# Designing a minibinder for a Littorina saxatilis C1q domain-containing protein

Target sequence: MFTTFSDAASINVAFHAHHSTDPVNVASHGTIVYNVVTTNIGNAYNRNSGYFTAPVSGTYVFFANCMAVASSEEEVYISQDGKKGIAVCYSNRPLASPYEQGSTSVTTHVLKGQKVWTSIVQNSENIRGNLWSTFSGFLVKPDA

Starting binder sequence: MKYLQDRFEEAIERLKKHDVFDDQVIQALRNRMAQYASQAEEAAAKIAAGEDVEKNKLLLAYYVKQMQRSVKDKEYIADEAEQ

Co-folded model of the target and the binder:
């Protein structure tokens, strides 16, 4: 009975996304839309909405990198359907301080069709874009 | 500064009541607020000691502003969760 392991190993879900511009304006309390998608195995990330939608139930890992514009701070939350924040990425750049990039990750169970995304909690705000802010993730193990 | 930390904790308890954030995120938010308060106190101490006074006046104002913004942001999320 070798097919069960092979079937699980053949299911691939992965994405990596960032921005085409820098800075990027995000609407108040809004979902961050990473419009440049460099990896989208399983086509689960939507570059227009900013949502990852799980194509299969399973255990996933998600990563966010974030960077505030000068003289500001930001909190970027990884959110899952029904809960605003399951991880938080911080960046803090007081005054003329050097660039400071934050990073966070979370492993979580996601049901098929559930969404995962990132958002800010601030009023409308510029954040660093291009490669400084990223959202990515992959399927660790599908449900049995 | 005590006033802002008290308002922050009140907002945090509202957020916990509605299960808005995972517990680890709640603790991260508390740690960041404490760090802002510590940075503000450090800047104030340096001003009193005559060290880089103009820079530390700006840092003090910056960290107090971040504490104020953090309180308002968490109160907003709590308000949303209670609607």
């Amino acid at each position: 009975m070798f097919t069960t392991f092979s079937d699980a190993a053949s299911i691939n879900v992965a994405f990596h996304a960032h921005h085409s511009t820098d800075p990027v304006n995000v609407a108040s309390h809004g979902t961050i839309v990473y419009n440049v998608v460099t990896t989208n195995i399983g086509n689960a990330y939507n570059r227009n909405s900013g949502y990852f939608t799980a194509p299969v139930s399973g255990t996933y890992v998600f990563f966010a990198n974030c960077m505030a514009v000068a003289s500001s701070e930001e909190e970027v939350y990884i959110s899952q359907d029904g809960k605003k924040g399951i991880a938080v990425c911080y960046s803090n750049r007081p005054l003329a301080s050097p660039y400071e990039q934050g990073s966070t990750s979370v492993t979580t169970h996601v049901l098929k069709g559930q969404k995962v995304w990132t958002s800010i909690v601030q009023n409308s705000e510029n954040i660093r874009g291009n490669l400084w802010s990223t959202f990515s993730g992959f399927l660790v193990k599908p449900d049995a | 500064m005590k006033y802002l930390q008290d308002r922050f904790e009140e907002a945090i308890e509202r957020l916990k009541k509605h299960d808005v954030f995972d517990d680890q995120v709640i603790q991260a938010l508390r740690n960041r607020m404490a760090q802002y308060a510590s940075q503000a106190e450090e800047a104030a101490a340096k001003i009193a000691a005559g060290e880089d006074v103009e820079k530390n006046k700006l840092l003090l104002a910056y960290y107090v502003k971040q504490m104020q913004r953090s309180v308002k942001d968490k109160e907003y999320i709590a308000d949303e969760a209670e609607q």

The site on this C1q domain-containing protein spans strands bearing Glu73, Glu75, Tyr77 and Tyr90, with loops at Lys83–Gly85, Pro94–Leu95 and Val121–Gln122. The 83-residue binder meets it with a loop (residues 19–22), helix 2 and helix 3.

All structures and binding changes here are computed from modelled interfaces, not measured. Each round mutates the parent sequence, the best binder so far.

## Round 1: Val25Phe/Arg32Met

As a result of Val25Phe/Arg32Met, much predicted affinity is lost. Binder Val25 originally nestles against target Tyr77 and Ile86–Val88, and binder Arg32 against target Tyr90. The variant cannot be placed reliably. Phenylalanine may be too bulky, but neither mutation is tested alone. The parent stays.

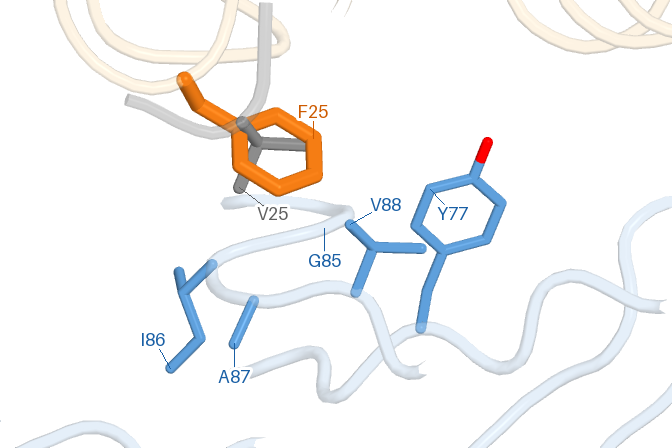
Val25Phe beside target Tyr77 and Gly85–Val88, with the old side chain gray, the new one orange and target residues blue. Here and below, any dashes link polar atoms that lie close in one sampled model; the discussion ignores those that don't recur across predictions.

## Round 2: Tyr36Lys

If Tyr36Lys is made, the binder is predicted to bind better. On helix 2, a hydrogen bond to target Glu73 becomes a salt bridge, so a positive charge appears to suit this acidic patch. The variant becomes the parent.

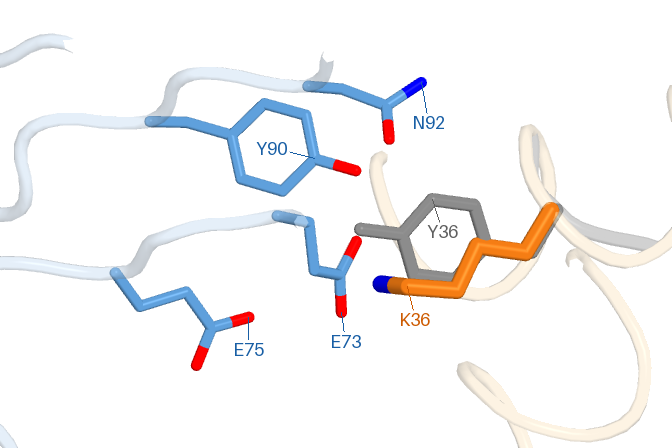
Tyr36Lys with target Glu73, Glu75, Tyr90 and Asn92.

## Round 3: Gln24Arg/Leu58Ile

For the Gln24Arg/Leu58Ile variant, the computed strength of binding persists. Neither residue at binder position 24 makes a lasting contact. On helix 3, isoleucine gives up leucine's contact with target Leu95, apparently at little cost. The parent is kept.

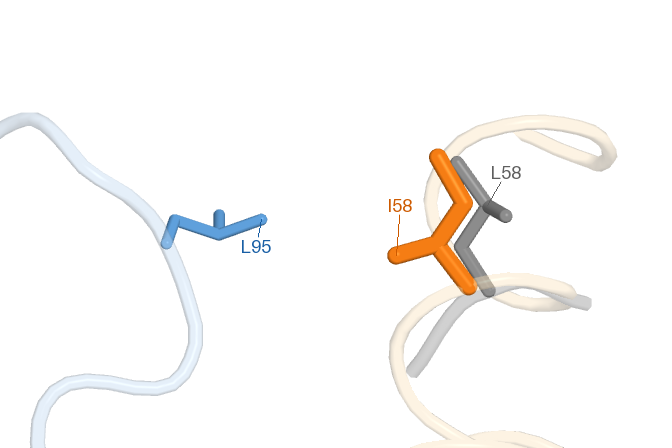
Leu58Ile with target Leu95.

## Round 4: Leu29Val/Leu58Gln

The Leu29Val/Leu58Gln variant is predicted to leave the binder better able to bind. On helix 2, leucine rests against target Tyr77, whereas valine only grazes it and Glu75. Binder Gln58 still touches target Leu95, and binder Val20 regains a backbone hydrogen bond to target Gly85. A smaller residue 29 may let the binder settle, though the credit cannot be divided. Both mutations carry forward.

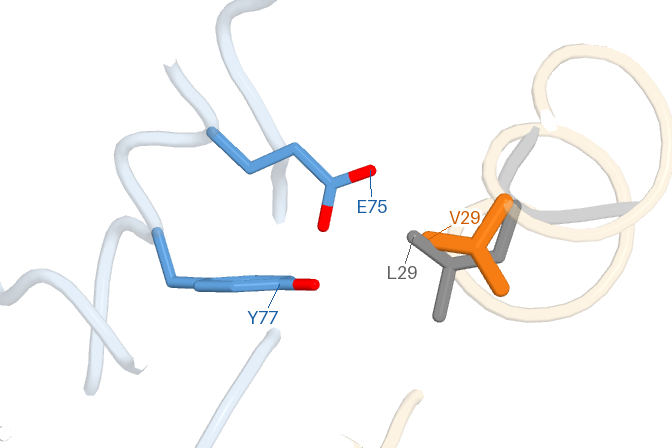
Leu29Val with target Glu75 and Tyr77.

## Round 5: Asp19Glu/Ile77Tyr

With Asp19Glu/Ile77Tyr, modelled affinity is lost. In the binder loop, glutamate drops aspartate's salt bridge to target Lys83, while tyrosine on helix 3 keeps isoleucine's contact with target Val121. Side-chain length may matter at position 19 as well as charge. The parent stays.

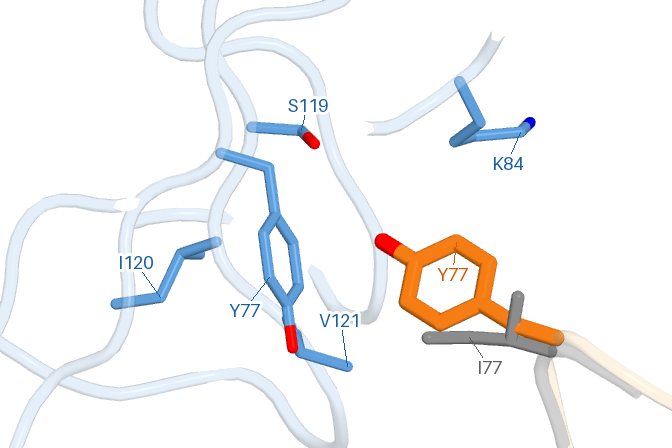
Ile77Tyr with target Tyr77, Lys84 and Ser119–Val121.

## Round 6: Val20Leu/Lys36Glu

If Val20Leu/Lys36Glu is made, the binder is expected to bind worse. Binder Leu20 retains the backbone hydrogen bonds to target Lys84 and Gly85 but loses valine's packing against Lys84. Binder Glu36 hydrogen-bonds to target Tyr90, yet puts a negative charge beside target Glu73. Trading a salt bridge for repulsion is the likelier cause. Both mutations are dropped.

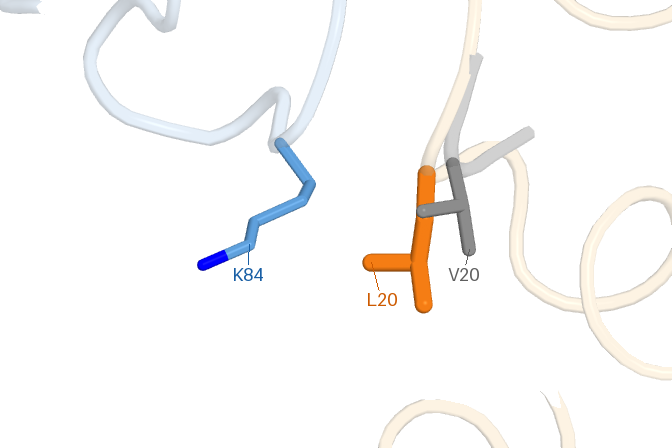
Val20Leu with target Lys84.

## Round 7: Val29Trp/Tyr76Leu

For Val29Trp/Tyr76Leu, predicted binding strength shrinks sharply. Binder Trp29 finds no stable partner, and Leu76 exchanges tyrosine's contact with target His29 for a brush with target Asn123. The binder loop also loses contacts with target Tyr77, Lys83 and Gly85, suggesting that the large indole displaces the binder. The parent stands.

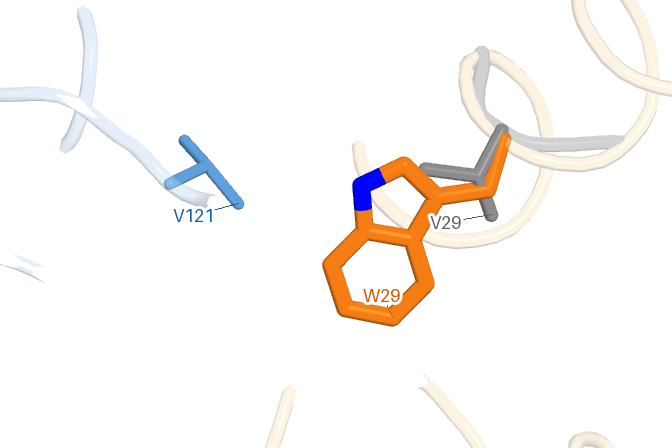
Val29Trp with target Val121, the old binder superimposed on the new pose.

## Round 8: Tyr62Leu

Tyr62Leu is predicted to leave the binder less able to bind. This helix 3 tyrosine lies against target Ser71, Ser72 and Pro94, and hydrogen-bonds to Asn92 and the Ser72 backbone. Leucine keeps only the Pro94 contact, presumably for lack of reach and a hydroxyl. Tyrosine stays.

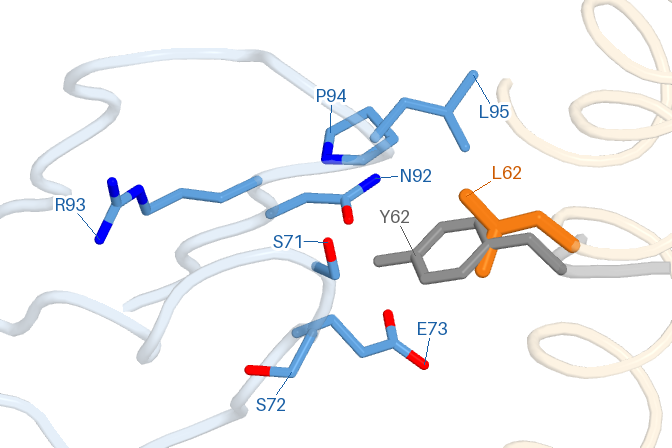
Tyr62Leu with target Ser71–Glu73 and Asn92–Leu95.

## Round 9: Arg32Leu/Asp73Phe

As a result of Arg32Leu/Asp73Phe, computed affinity falls. Binder Leu32 keeps target Tyr90 and adds Glu75. Binder Phe73 keeps target Val121, swapping Gln122 for His29 and Tyr77, while binder Ile77 loses Val121. The added contacts do not explain the decline, though leucine is a poor chemical match for a carboxylate. The parent is unchanged.

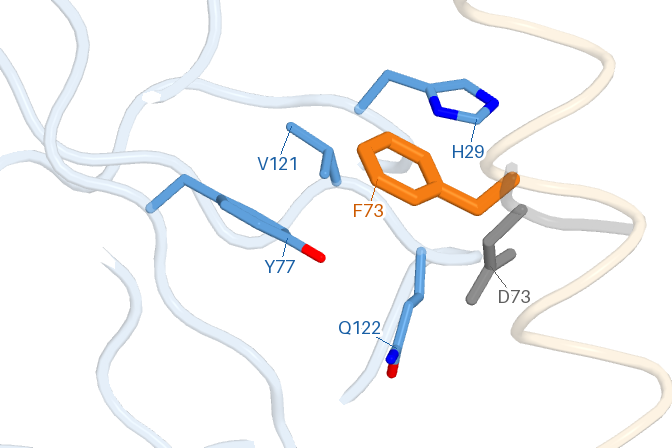
Asp73Phe with target His29, Tyr77, Val121 and Gln122.

## Round 10: Phe21Asn/Gln58Met

With Phe21Asn/Gln58Met, the binder is expected to bind far worse. The loop phenylalanine covers target Tyr77, Lys84 and Gly85, but asparagine only skims Tyr77 and Gly85, and both salt bridges to target Lys83 disappear. Binder Met58 preserves the contact with target Leu95, so suspicion falls on the missing ring. Neither mutation is kept.

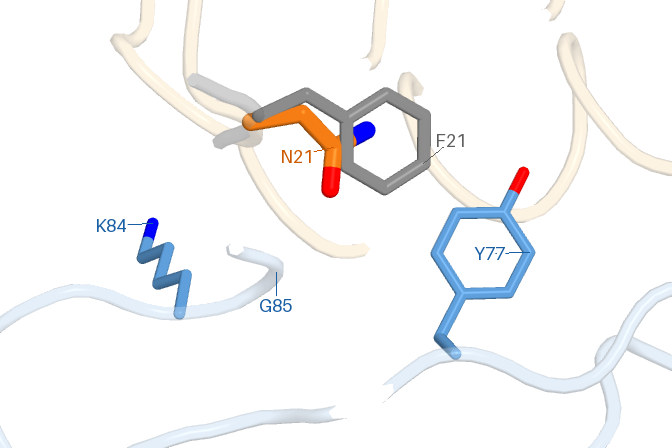
Phe21Asn with target Tyr77, Lys84 and Gly85.

## Round 11: Val20Ala/Asp22Ile

For Val20Ala/Asp22Ile, modelled binding weakens. Binder Ala20 retains only its backbone hydrogen bond to target Lys84. Binder Ile22 still touches target Ile86 but loses aspartate's salt bridge to Lys83 and backbone bond to Gly85. Binder Asp19 also releases target Lys83, so the loop seems to lose its polar grip. The parent stays.

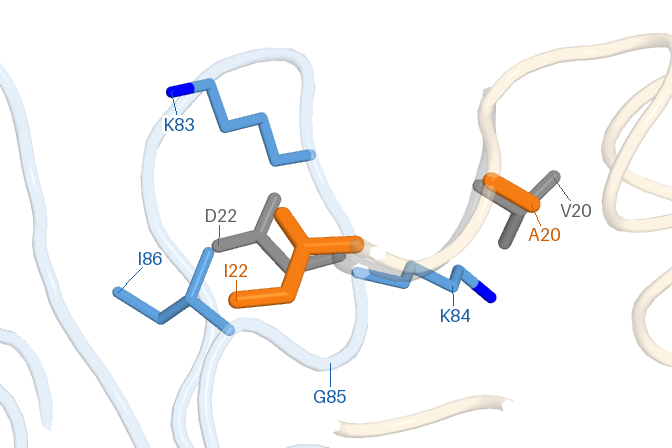
Asp22Ile and Val20Ala with target Lys83–Ile86.

## Round 12: Tyr63Lys

Tyr63Lys is predicted to leave the binder less able to bind. The helix 3 ring lies against target Pro94, whereas lysine merely brushes Asn92. Binder Gln58 and Tyr62 also lose contacts, suggesting that the flat aromatic face steadies this region. Tyrosine is retained.

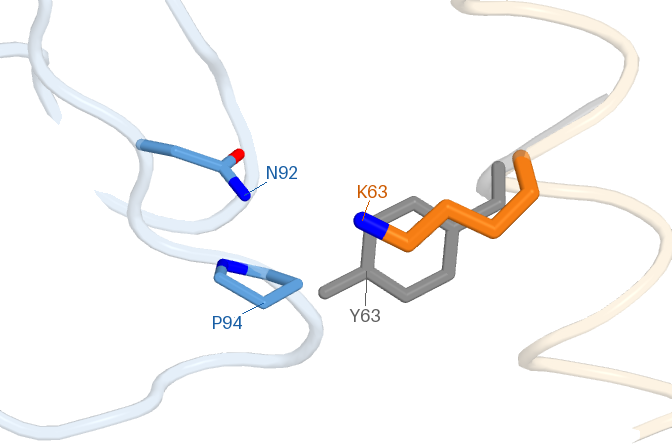
Tyr63Lys with target Asn92 and Pro94.

## Round 13: Val20Ala/Tyr76Gln

As a result of Val20Ala/Tyr76Gln, predicted affinity is gained. Binder Ala20 sheds side-chain contact with target Lys84 but keeps both backbone hydrogen bonds. Binder Gln76 leaves target His29 and just reaches Val121. Binder Val25 and Ile77 gain contacts with target Gly85 and Lys84, respectively, perhaps reflecting a closer fit. Neither mutation is isolated, but alanine's tolerance here points to Asp22Ile as the problem in round 11. This variant becomes the parent.

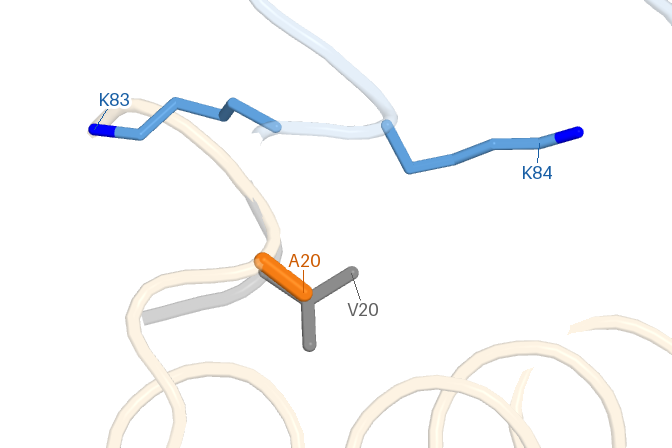
Val20Ala with target Lys83 and Lys84.

## Round 14: Phe21Gln

If Phe21Gln is made, the binder is expected to bind far worse. Glutamine makes only glancing contact with target Tyr77, Lys84 and Gly85, and binder Ala20 loses its bond to Gly85. Together with round 10, this suggests that an amide cannot replace the ring's broad nonpolar surface. Phenylalanine stays.

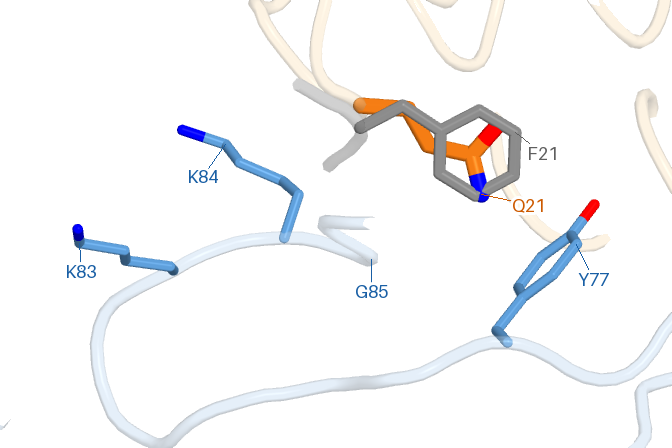
Phe21Gln with target Tyr77 and Lys83–Gly85.

## Round 15: Ile77Glu

For Ile77Glu, computed binding strength drops steeply. The binder's isoleucine contacts target Tyr77, Lys84 and Val121. Glutamate touches only the tyrosine, and a new hydrogen bond to it apparently cannot repay lost packing and the cost of partly burying a charge. The parent is kept.

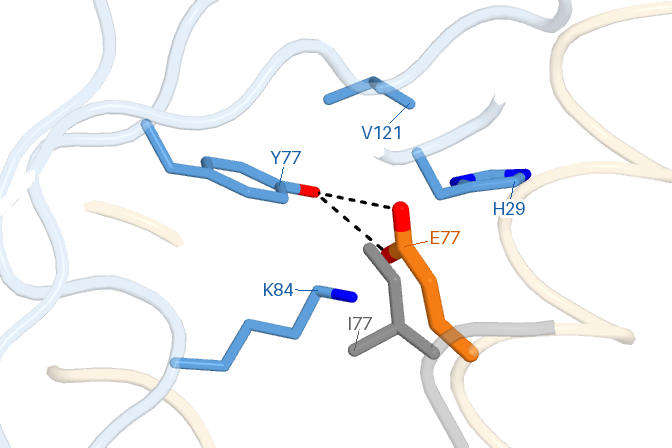
Ile77Glu with target His29, Tyr77, Lys84 and Val121.

## Round 16: Asp22Thr/Val29Leu

Asp22Thr/Val29Leu is predicted to leave the binder much less able to bind. Binder Thr22 keeps its contacts with target Gly85 and Ile86 but cannot form a salt bridge with Lys83. Binder Leu29 again rests against target Tyr77. Either lost charge or added bulk could contribute, and both readings fit earlier rounds. The parent stands.

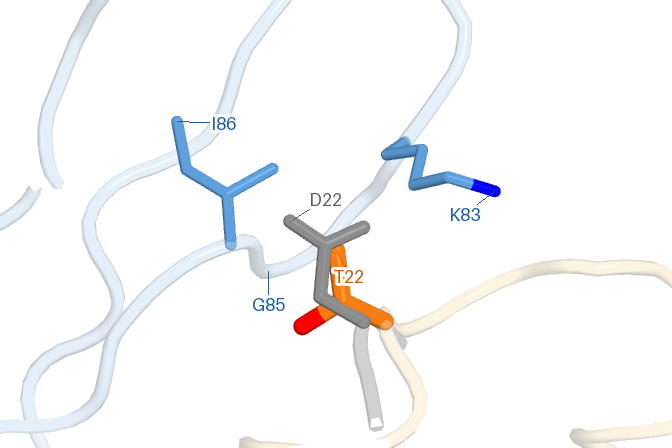
Asp22Thr with target Lys83, Gly85 and Ile86.

## Round 17: Arg69Met

With Arg69Met, predicted affinity is essentially unchanged. On helix 3, arginine forms a salt bridge with target Glu125, hydrogen-bonds to the Glu73 backbone and touches Gln122. Methionine holds none of these, so the contacts do not explain the tie. The parent stays.

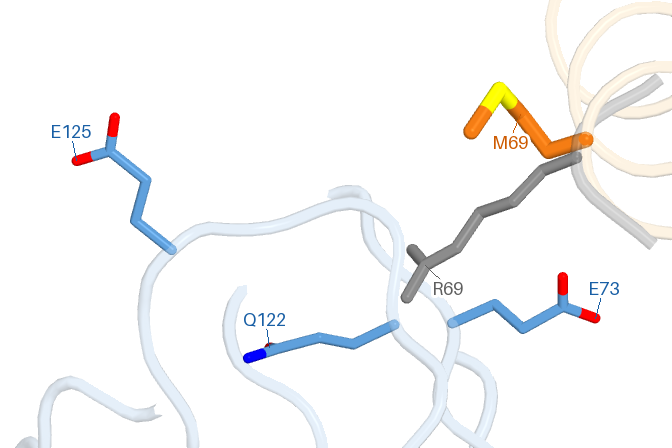
Arg69Met with target Glu73, Gln122 and Glu125.

## The final design

The best design is the round 13 variant, carrying Val20Ala/Leu29Val/Tyr36Lys/Leu58Gln/Tyr76Gln. It has a confidently modelled interface and is predicted to bind far better than the start.

Final sequence: MKYLQDRFEEAIERLKKHDAFDDQVIQAVRNRMAQKASQAEEAAAKIAAGEDVEKNKQLLAYYVKQMQRSVKDKEQIADEAEQ

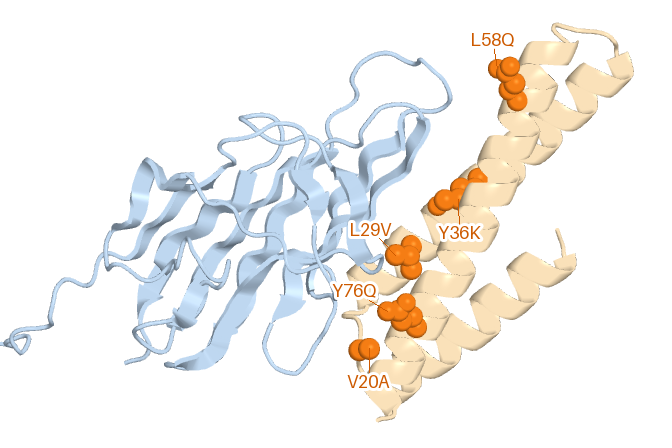
The final complex, with the target pale blue, the binder pale orange and side chains that differ from the start as orange spheres.

## What the predictions favor

Single mutations give the clearest guidance. The predictions favor binder Phe21 and a nonpolar Ile77 against target Tyr77 and Lys84, binder Tyr62 and Tyr63 around target Pro94, and a positive residue 36 facing target Glu73.

Paired mutations more tentatively support aspartates at binder positions 19 and 22 for target Lys83, and compact side chains at 20, 25 and 29, with the loop's backbone bonded to target Lys84 and Gly85. Binder positions 24, 58 and 69 appear tolerant.

The changes to avoid, on these predictions, are polar replacements at binder positions 21 and 77, loss of either tyrosine at 62 or 63, an acid at 36, and probably extra bulk at 25 or 29.